On bacterial adenylate kinase, the nanobody followed here covers a largely helical surface, where hydrophobic side chains lie among charged ones and neighbouring loops add several arginines.

The target sequence: MRLILLGPPGAGKGTQGHRLHEAYGIPEISTGDILRVAVRNETSLGLEAKTYMDRGALVPDEVIIGIARERLAEADTEPGFILDGFPRTVAQAEALDQMLLESQRPLDHVISIEVPEEELLQRLANRREIEGREDDSDDAIRHRLEVYQRQTAPLIDYYRKTGLLRPVPGVGTVDDIAQHITSVL

The starting nanobody: QVQLVESGGGLVQAGGSLRLSCAVSGRVSDNDFMGWFRQAPGKEREFVAGIFLIIDSTYVADSAKGRFTISRDNAKNSVYLQMDSLKPEDTALYYCAANEFDFNAGYNGAEDMDYWGQGTQVTVSS

The two are predicted to dock like this:
Amino acid sequence: MRLILLGPPGAGKGTQGHRLHEAYGIPEISTGDILRVAVRNETSLGLEAKTYMDRGALVPDEVIIGIARERLAEADTEPGFILDGFPRTVAQAEALDQMLLESQRPLDHVISIEVPEEELLQRLANRREIEGREDDSDDAIRHRLEVYQRQTAPLIDYYRKTGLLRPVPGVGTVDDIAQHITSVL
Amino acid sequence: QVQLVESGGGLVQAGGSLRLSCAVSGRVSDNDFMGWFRQAPGKEREFVAGIFLIIDSTYVADSAKGRFTISRDNAKNSVYLQMDSLKPEDTALYYCAANEFDFNAGYNGAEDMDYWGQGTQVTVSS
């Protein structure tokens, strides 16, 4: 089972990814996991990525794509995987599709957890109140959500055109959302 | 839920040192970025130093380079900011913050952080 998990901040993506890991015995692969494996294995691309990060610079797309290829070549990904946080751009999605075609391991589903903006604002506002912070205004939260939507919309369109996109309602209990996800698998 | 609690702030003479601590409670993702930010009166919150927990990669802002060091202690689930050669312009409310690492987004801007502490005051007298 080869999955991508998409969702805005506050959507419960991490909780649902962990549930899928437990249910199918497949690794949950985050952007950090991709990086950790490349650096631990001391690959030339992994060390290059670390050099950019040590300077406070963004890692170039070709380096990101290369270390993602290295991670997906690891043996623990043979039964499948759950990608979270990669791809983030259409260029990265195209590169991923090509990698998986070359290894005869196409994606099965791209799960998009859909949460209404007002629900996300409430979840993030409740977190702010519990934590007692004053600097996360509603406007700042809305700005982050607008940036997320703008950056993610082309990616969602890409996967919709390939027929892999599975939108699911991201409202209700953790169990409710898990059932919505299971129903599209 | 993740909670971040800063400590170690206080009043110190110029040229002195302080060590700030950020205690993490709850589950933090292994791929998280943690950072220190500061906000002086009348100024915007600014990045000071950060660490990618996954690979122990650290970065210190130019204004603090050579004077501040960020580190972590996995056994205590804590991140530290060692501040040496303090100057009056270092006076600020210091915040610990965290987010999930993202290759395509900035990780040293305040708008990129998912979790924030309450802050600890550092005051440097001349």

Numbering runs sequentially along each chain, not by an antibody scheme. Every structure and binding effect here is a computer prediction, not a measurement. Each variant is built on the running best, initially the starting nanobody, and compared with it.

Problem: What happens with I55V+S57R+F103R, spanning the binder's CDR2 and CDR3 loops?

Solution: The variant is a far poorer predicted binder. Originally, binder Ile55 rests against target Leu35, Val39 and Met53, binder Ser57 hydrogen-bonds to target Asp54, and binder Phe103 nestles among target Thr31, Leu35, Val59, Ile64 and Ile67. A charge would plausibly suit that greasy pocket badly, but the variant cannot be placed reliably, so its contacts are unknown.

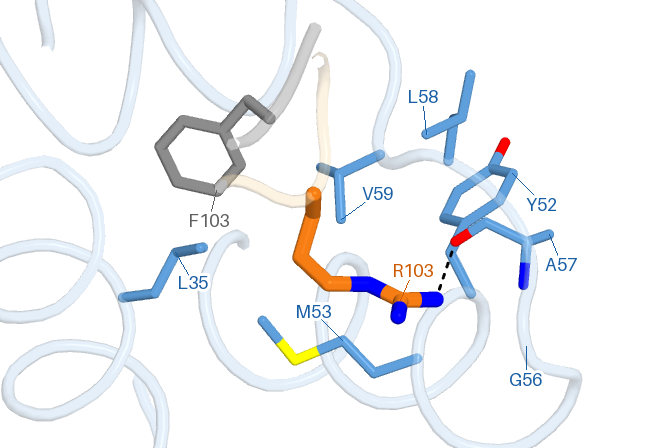
F103R near target Leu35, Met53 and Val59, with the old side chain gray, the new one orange and target residues blue. These views use one predicted model apiece and draw its polar contacts as dashes; the text follows the consensus of the predictions, so the two can differ.

Problem: How does A105I in CDR3 fare?

Solution: The modelled interface improves, and this becomes the running best. Like the alanine, the isoleucine only grazes target Leu58, while binder Ile55 gains contact with target Lys50. The benefit may be indirect, since the local contacts do not explain it.

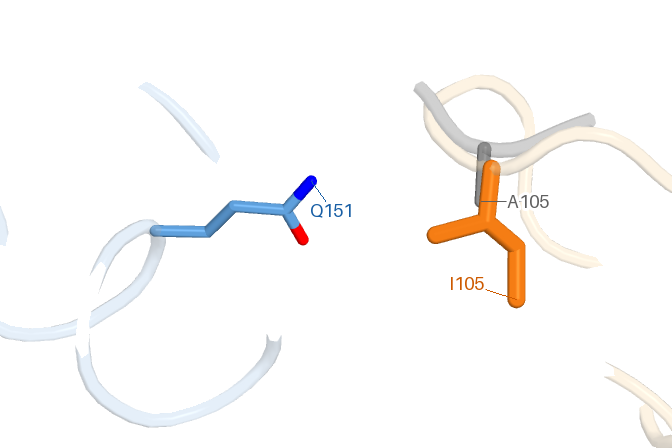
A105I with target Gln151.

Problem: What does I55L do in CDR2?

Solution: The modelled interface deteriorates sharply. Binder Ile55 lies against target Leu35, Val39, Lys50 and Met53, whereas leucine yields no dependable placement of the nanobody. The two side chains are equal in size, which suggests that branching matters here.

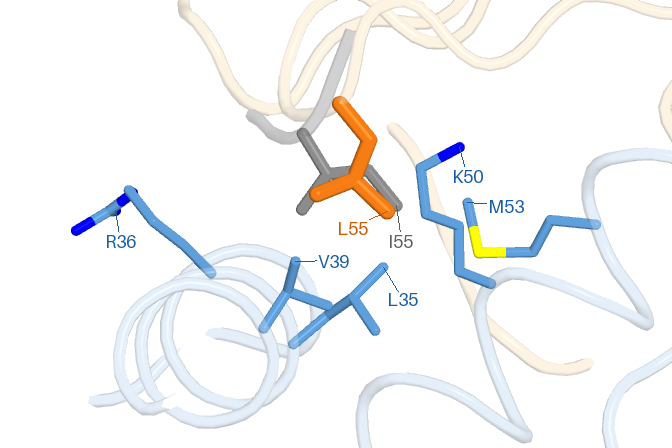
I55L beside target Leu35, Val39, Lys50 and Met53.

Problem: What comes of R27K+D32Q+F103Y, in CDR1 and CDR3?

Solution: This is a poorer predicted binder. The CDR1 replacements give up only glancing contacts, but binder Tyr103 leaves the hydrophobic pocket for target Arg88, perhaps because its hydroxyl is costly to bury. Binder Asp102 loses its salt bridge to that arginine, and binder Phe101 its backbone hydrogen bond to target Thr31.

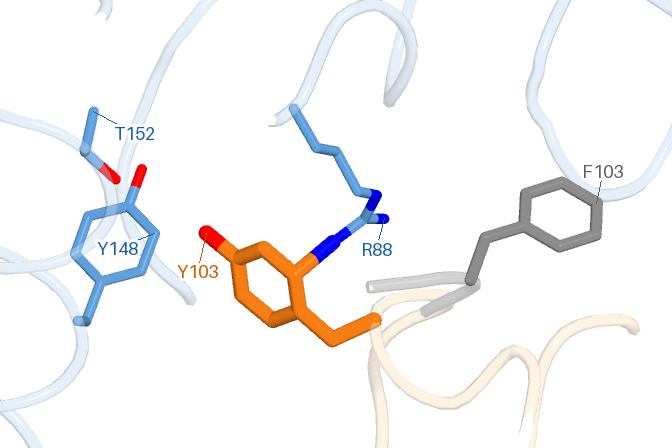
F103Y near target Arg88, Tyr148 and Thr152, with the old binder laid onto the new pose.

Problem: How about I54V+G106P+N108T, in CDR2 and CDR3?

Solution: A better predicted binder results, and all three replacements join the running best. Binder Val54 keeps the isoleucine's contacts with target Gly32 and Arg36. Binder Pro106 and Thr108 now brush target Leu58 and Gly56, respectively. Proline may stiffen the loop, though no replacement can be credited alone.

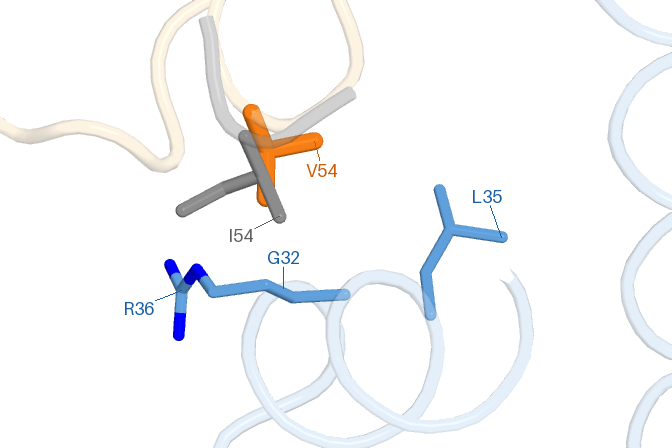
I54V beside target Gly32, Leu35 and Arg36.

Problem: What follows from N31S+Y59R+F101W, one in each CDR?

Solution: The modelled interface deteriorates greatly. The shorter serine loses binder Asn31's hydrogen bonds to target Ser30 and Arg36, and the nanobody shifts. Binder Tyr59 lies along target Asp54, Arg55 and Gly56, a stretch that arginine only skims. Binder Trp101 preserves the phenylalanine's contacts, so the other replacements seem likelier causes.

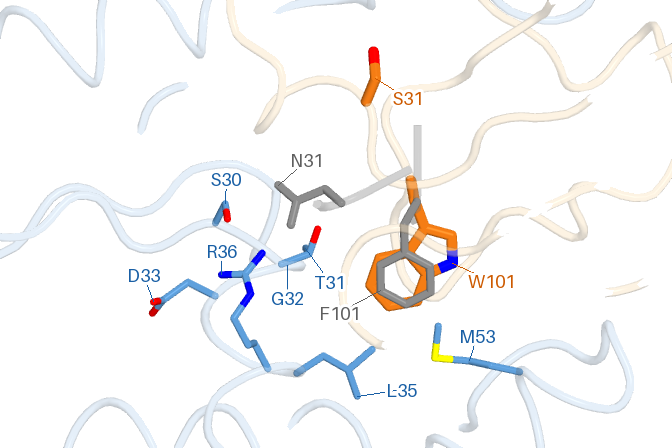
F101W+N31S with target Ser30, Thr31, Leu35, Arg36 and Met53.

Problem: Where does D30I+S57E+Y59F, in CDR1 and CDR2, lead?

Solution: It gives a much poorer predicted binder. Binder Ser57's hydrogen bonds to target Asp54 disappear, and the glutamate brings a negative charge beside that aspartate, which may outweigh its new salt bridge to target Lys50. Binder Phe59 also loses target Arg55, and binder Ile30 has no lasting contact.

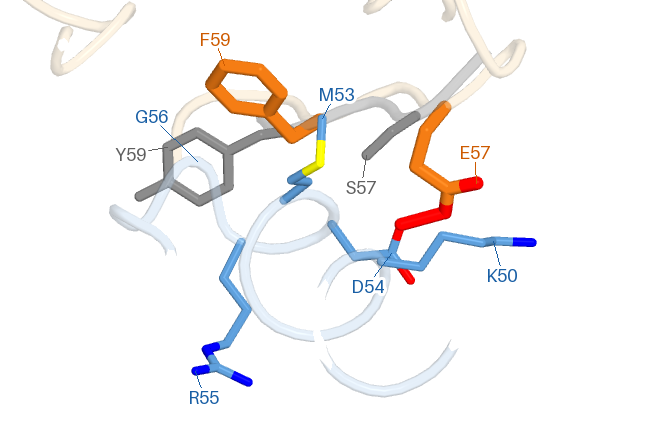
Y59F+S57E beside target Lys50, Asp54, Arg55 and Gly56.

Problem: What is the effect of F103W+N104S+Y107F, all in CDR3?

Solution: The modelled interface deteriorates. Binder Trp103 occupies the pocket but misses target Ile67, hinting that the larger ring fits less well. Binder position 104 stays loosely engaged, and a new contact between binder Phe107 and target Gly56 does not rescue the variant.

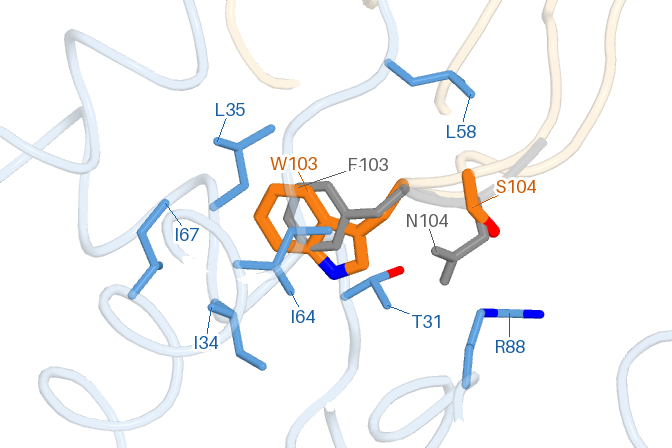
F103W+N104S with target Thr31, Leu35, Ile64, Ile67 and Arg88.

Problem: How does CDR3 respond to F101W+F103P+E111W?

Solution: The result is a far poorer predicted binder. In the pocket, binder Pro103 reaches only target Thr31 and Ile64, while binder Trp101 lacks the backbone hydrogen bond to that threonine. Binder Trp111 gains target Ala140 and His143, apparently too little to offset an underfilled pocket.

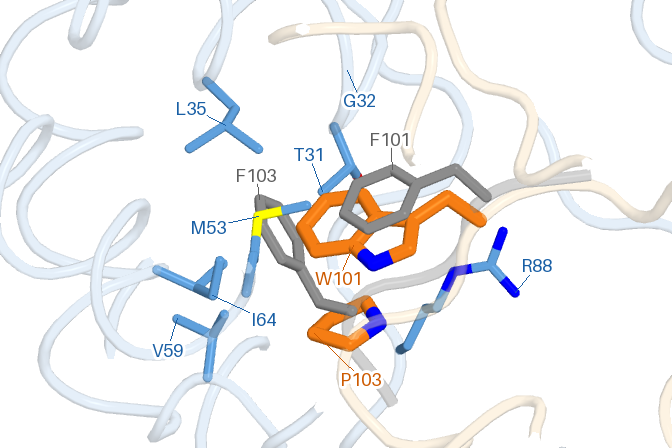
F103P+F101W among target Thr31, Leu35, Met53, Val59 and Ile64.

Problem: What does E111G do in CDR3?

Solution: Predicted binding is about the same, so the running best stands. The nanobody shifts, and this position trades a faint contact with target Arg144's neighbour His143 for one with the arginine itself. The glutamate seems to contribute little.

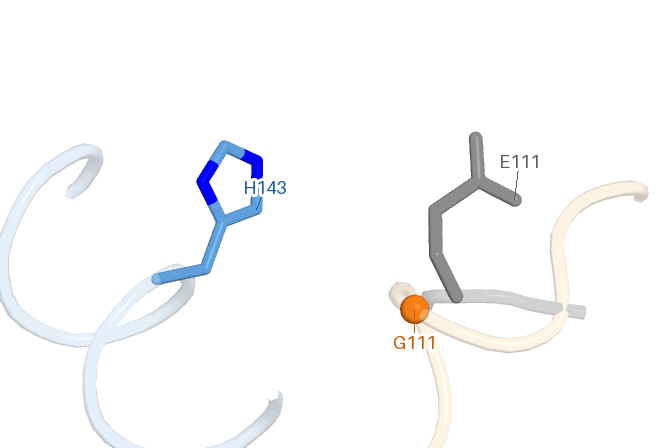
E111G near target His143.

Problem: And S29N, in CDR1?

Solution: The modelled interface is essentially unchanged, and the replacement is not kept. Neither side chain engages the target consistently.

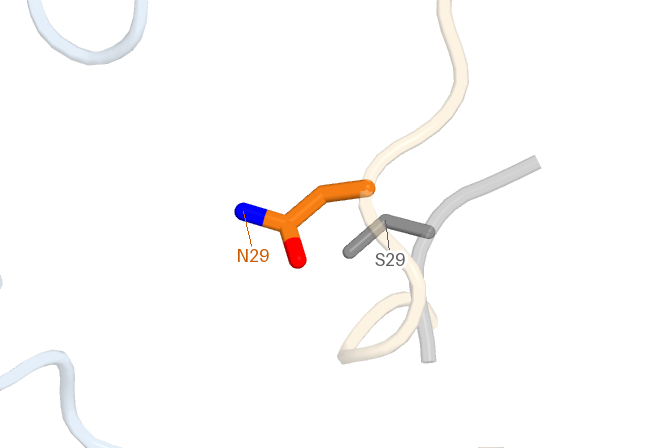
S29N, with no target residue close enough to draw.

Problem: What happens with D114Y in CDR3?

Solution: The variant is neither a better nor a poorer predicted binder, so the aspartate stays. Its salt bridge to target Arg144 gives way to tyrosine packing against that arginine and target Pro9, possibly an even trade.

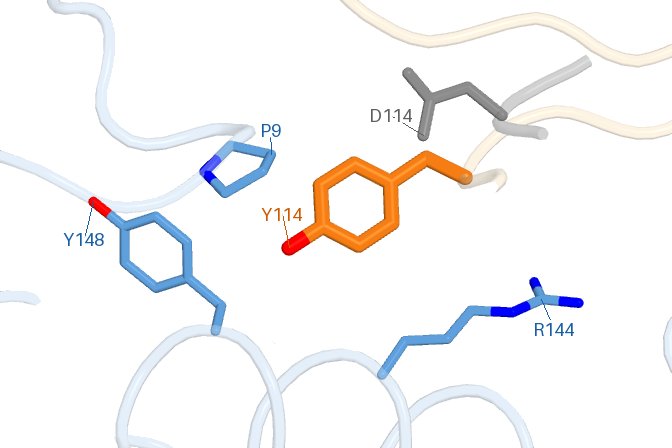
D114Y beside target Pro9, Arg144 and Tyr148.

Problem: How does F52L+Y59W+T108M, in CDR2 and CDR3, turn out?

Solution: This is a poorer predicted binder. Binder Trp59 hydrogen-bonds to the backbone of target Met53 and Asp54, but the nanobody moves, and binder positions 52 and 55 both lose their close fit against that methionine. Binder Met108 has no stable contact. The rearrangement may cost more than the new bonds return.

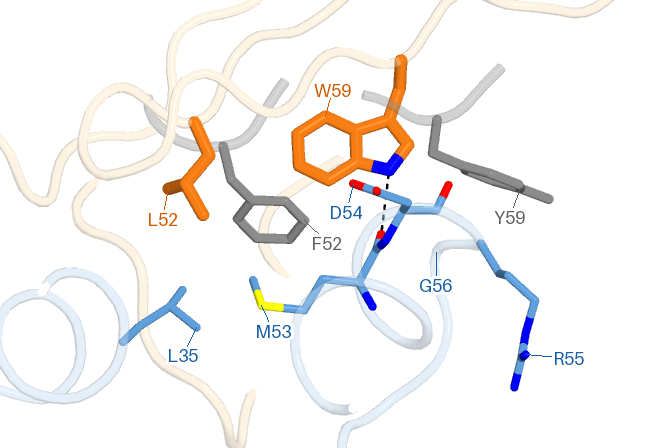
Y59W+F52L with target Leu35, Met53, Asp54 and Gly56.

Problem: What comes of F33N+F52S+D112N, one in each CDR?

Solution: The modelled interface improves, making this the running best. Binder position 33 stays off the target, binder Ser52 merely brushes target Met53 where phenylalanine pressed against it, and binder Asn112 just reaches target Arg144. The gains lie elsewhere: the backbones of binder Asp30 and Val54 hydrogen-bond to target Arg36, and binder Ser57 bonds to the backbone of target Met53. Removing bulk may let the loops settle, but the replacements' separate effects are unknown.

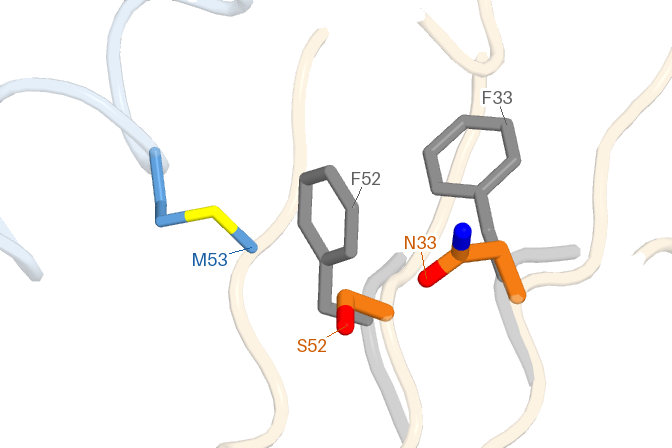
F52S+F33N near target Met53.

Problem: What does N99I do in CDR3?

Solution: Predicted binding holds level, and the running best stays. The asparagine has no regular partner, and isoleucine only grazes target Arg144.

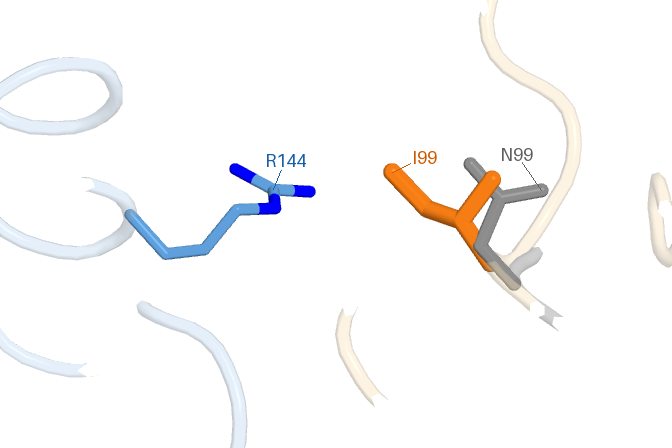
N99I near target Arg144.

Problem: How about N31W+D102N+F103Y, in CDR1 and CDR3?

Solution: The modelled interface deteriorates severely. Binder Trp31 loses the hydrogen bonds to target Ser30 and Arg36, and neutral binder Asn102 cannot keep the salt bridge to target Arg88. The nanobody shifts, with its Tyr103 retaining only target Thr31 from the pocket. Any of these losses could contribute.

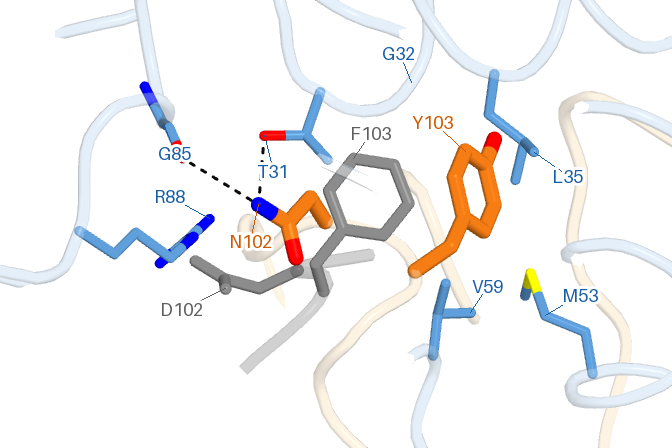
F103Y+D102N with target Thr31, Leu35, Val59 and Arg88.

Problem: What is the effect of S57F in CDR2?

Solution: A much poorer predicted binder emerges. The ring touches target Met53 and Asp54 but cannot reproduce serine's hydrogen bonds to their backbones and the aspartate side chain. As the sole replacement, it points to a need for a small hydrogen-bonding residue.

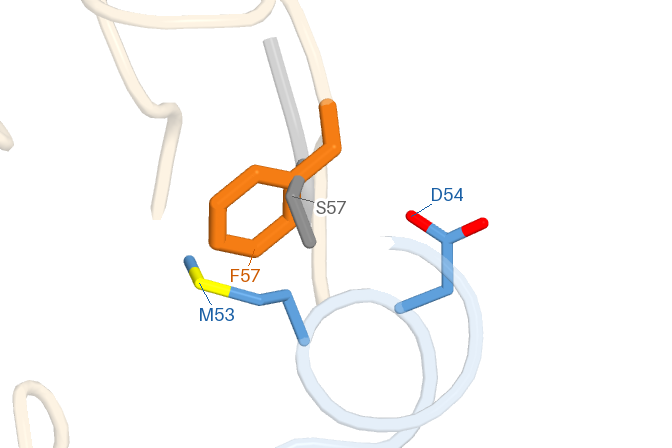
S57F beside target Met53 and Asp54.

Problem: Where does I55S+N104D+Y107I, in CDR2 and CDR3, lead?

Solution: The modelled interface deteriorates greatly. Binder Ser55 hardly reaches the patch that isoleucine covers, and nearby binder Val54 and Ser57 lose hydrogen bonds. Binder Asp104 gains a salt bridge to target Arg88, while binder Ile107 finds no steady partner. Lost hydrophobic packing plausibly dominates.

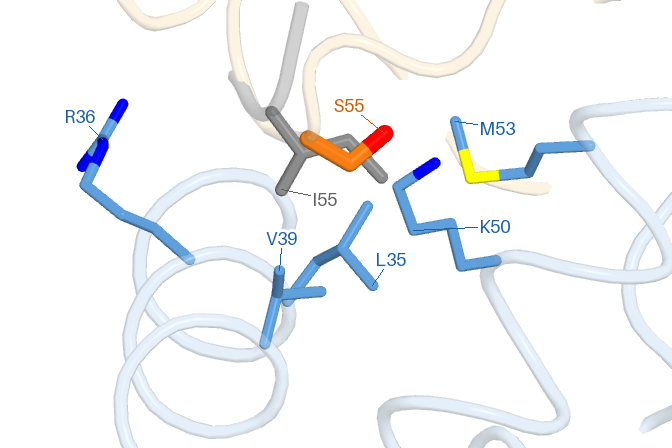
I55S beside target Leu35, Val39, Lys50 and Met53.

The overall best carries F33N+F52S+I54V+A105I+G106P+N108T+D112N and is a far better predicted binder than the start, with a confidently modelled interface.

Its sequence: QVQLVESGGGLVQAGGSLRLSCAVSGRVSDNDNMGWFRQAPGKEREFVAGISLVIDSTYVADSAKGRFTISRDNAKNSVYLQMDSLKPEDTALYYCAANEFDFNIPYTGAENMDYWGQGTQVTVSS

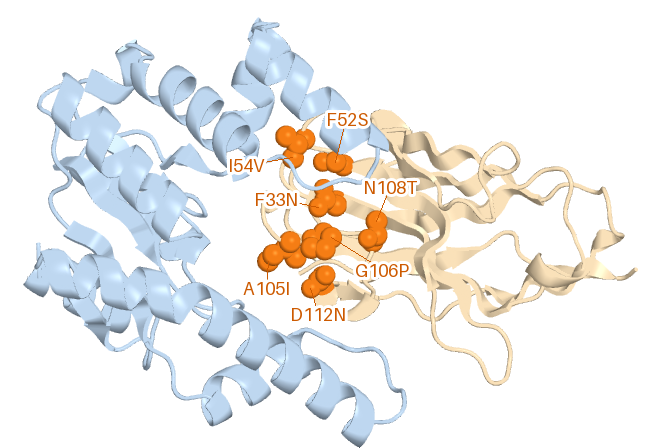
The whole final complex, with the target pale blue, the binder pale orange and side chains that differ from the start as orange spheres.

For this target, the predictions favor a closely fitted hydrophobic centre. Binder Phe103 fills the pocket lined by target Thr31, Ile34, Leu35, Val59, Ile64 and Ile67, with binder Phe101 alongside, while binder Ile55 covers target Leu35, Val39, Lys50 and Met53. Around it they favor compact polar residues: binder Ser57 bonding to target Met53 and Asp54, binder Asn31 to target Ser30 and Arg36, and binder Asp102 pairing with target Arg88.

They argue against reshaping binder Ile55 or putting bulk or charge at position 57, and against replacing binder Phe103, although that position only ever changes alongside others. Binder positions 29, 99, 111 and 114 tolerate the single replacements tried. The predicted gains come from keeping the central side chains and adjusting their surroundings in the binder: isoleucine at 105 and, within combinations, proline at 106 and smaller residues at 33, 52 and 54.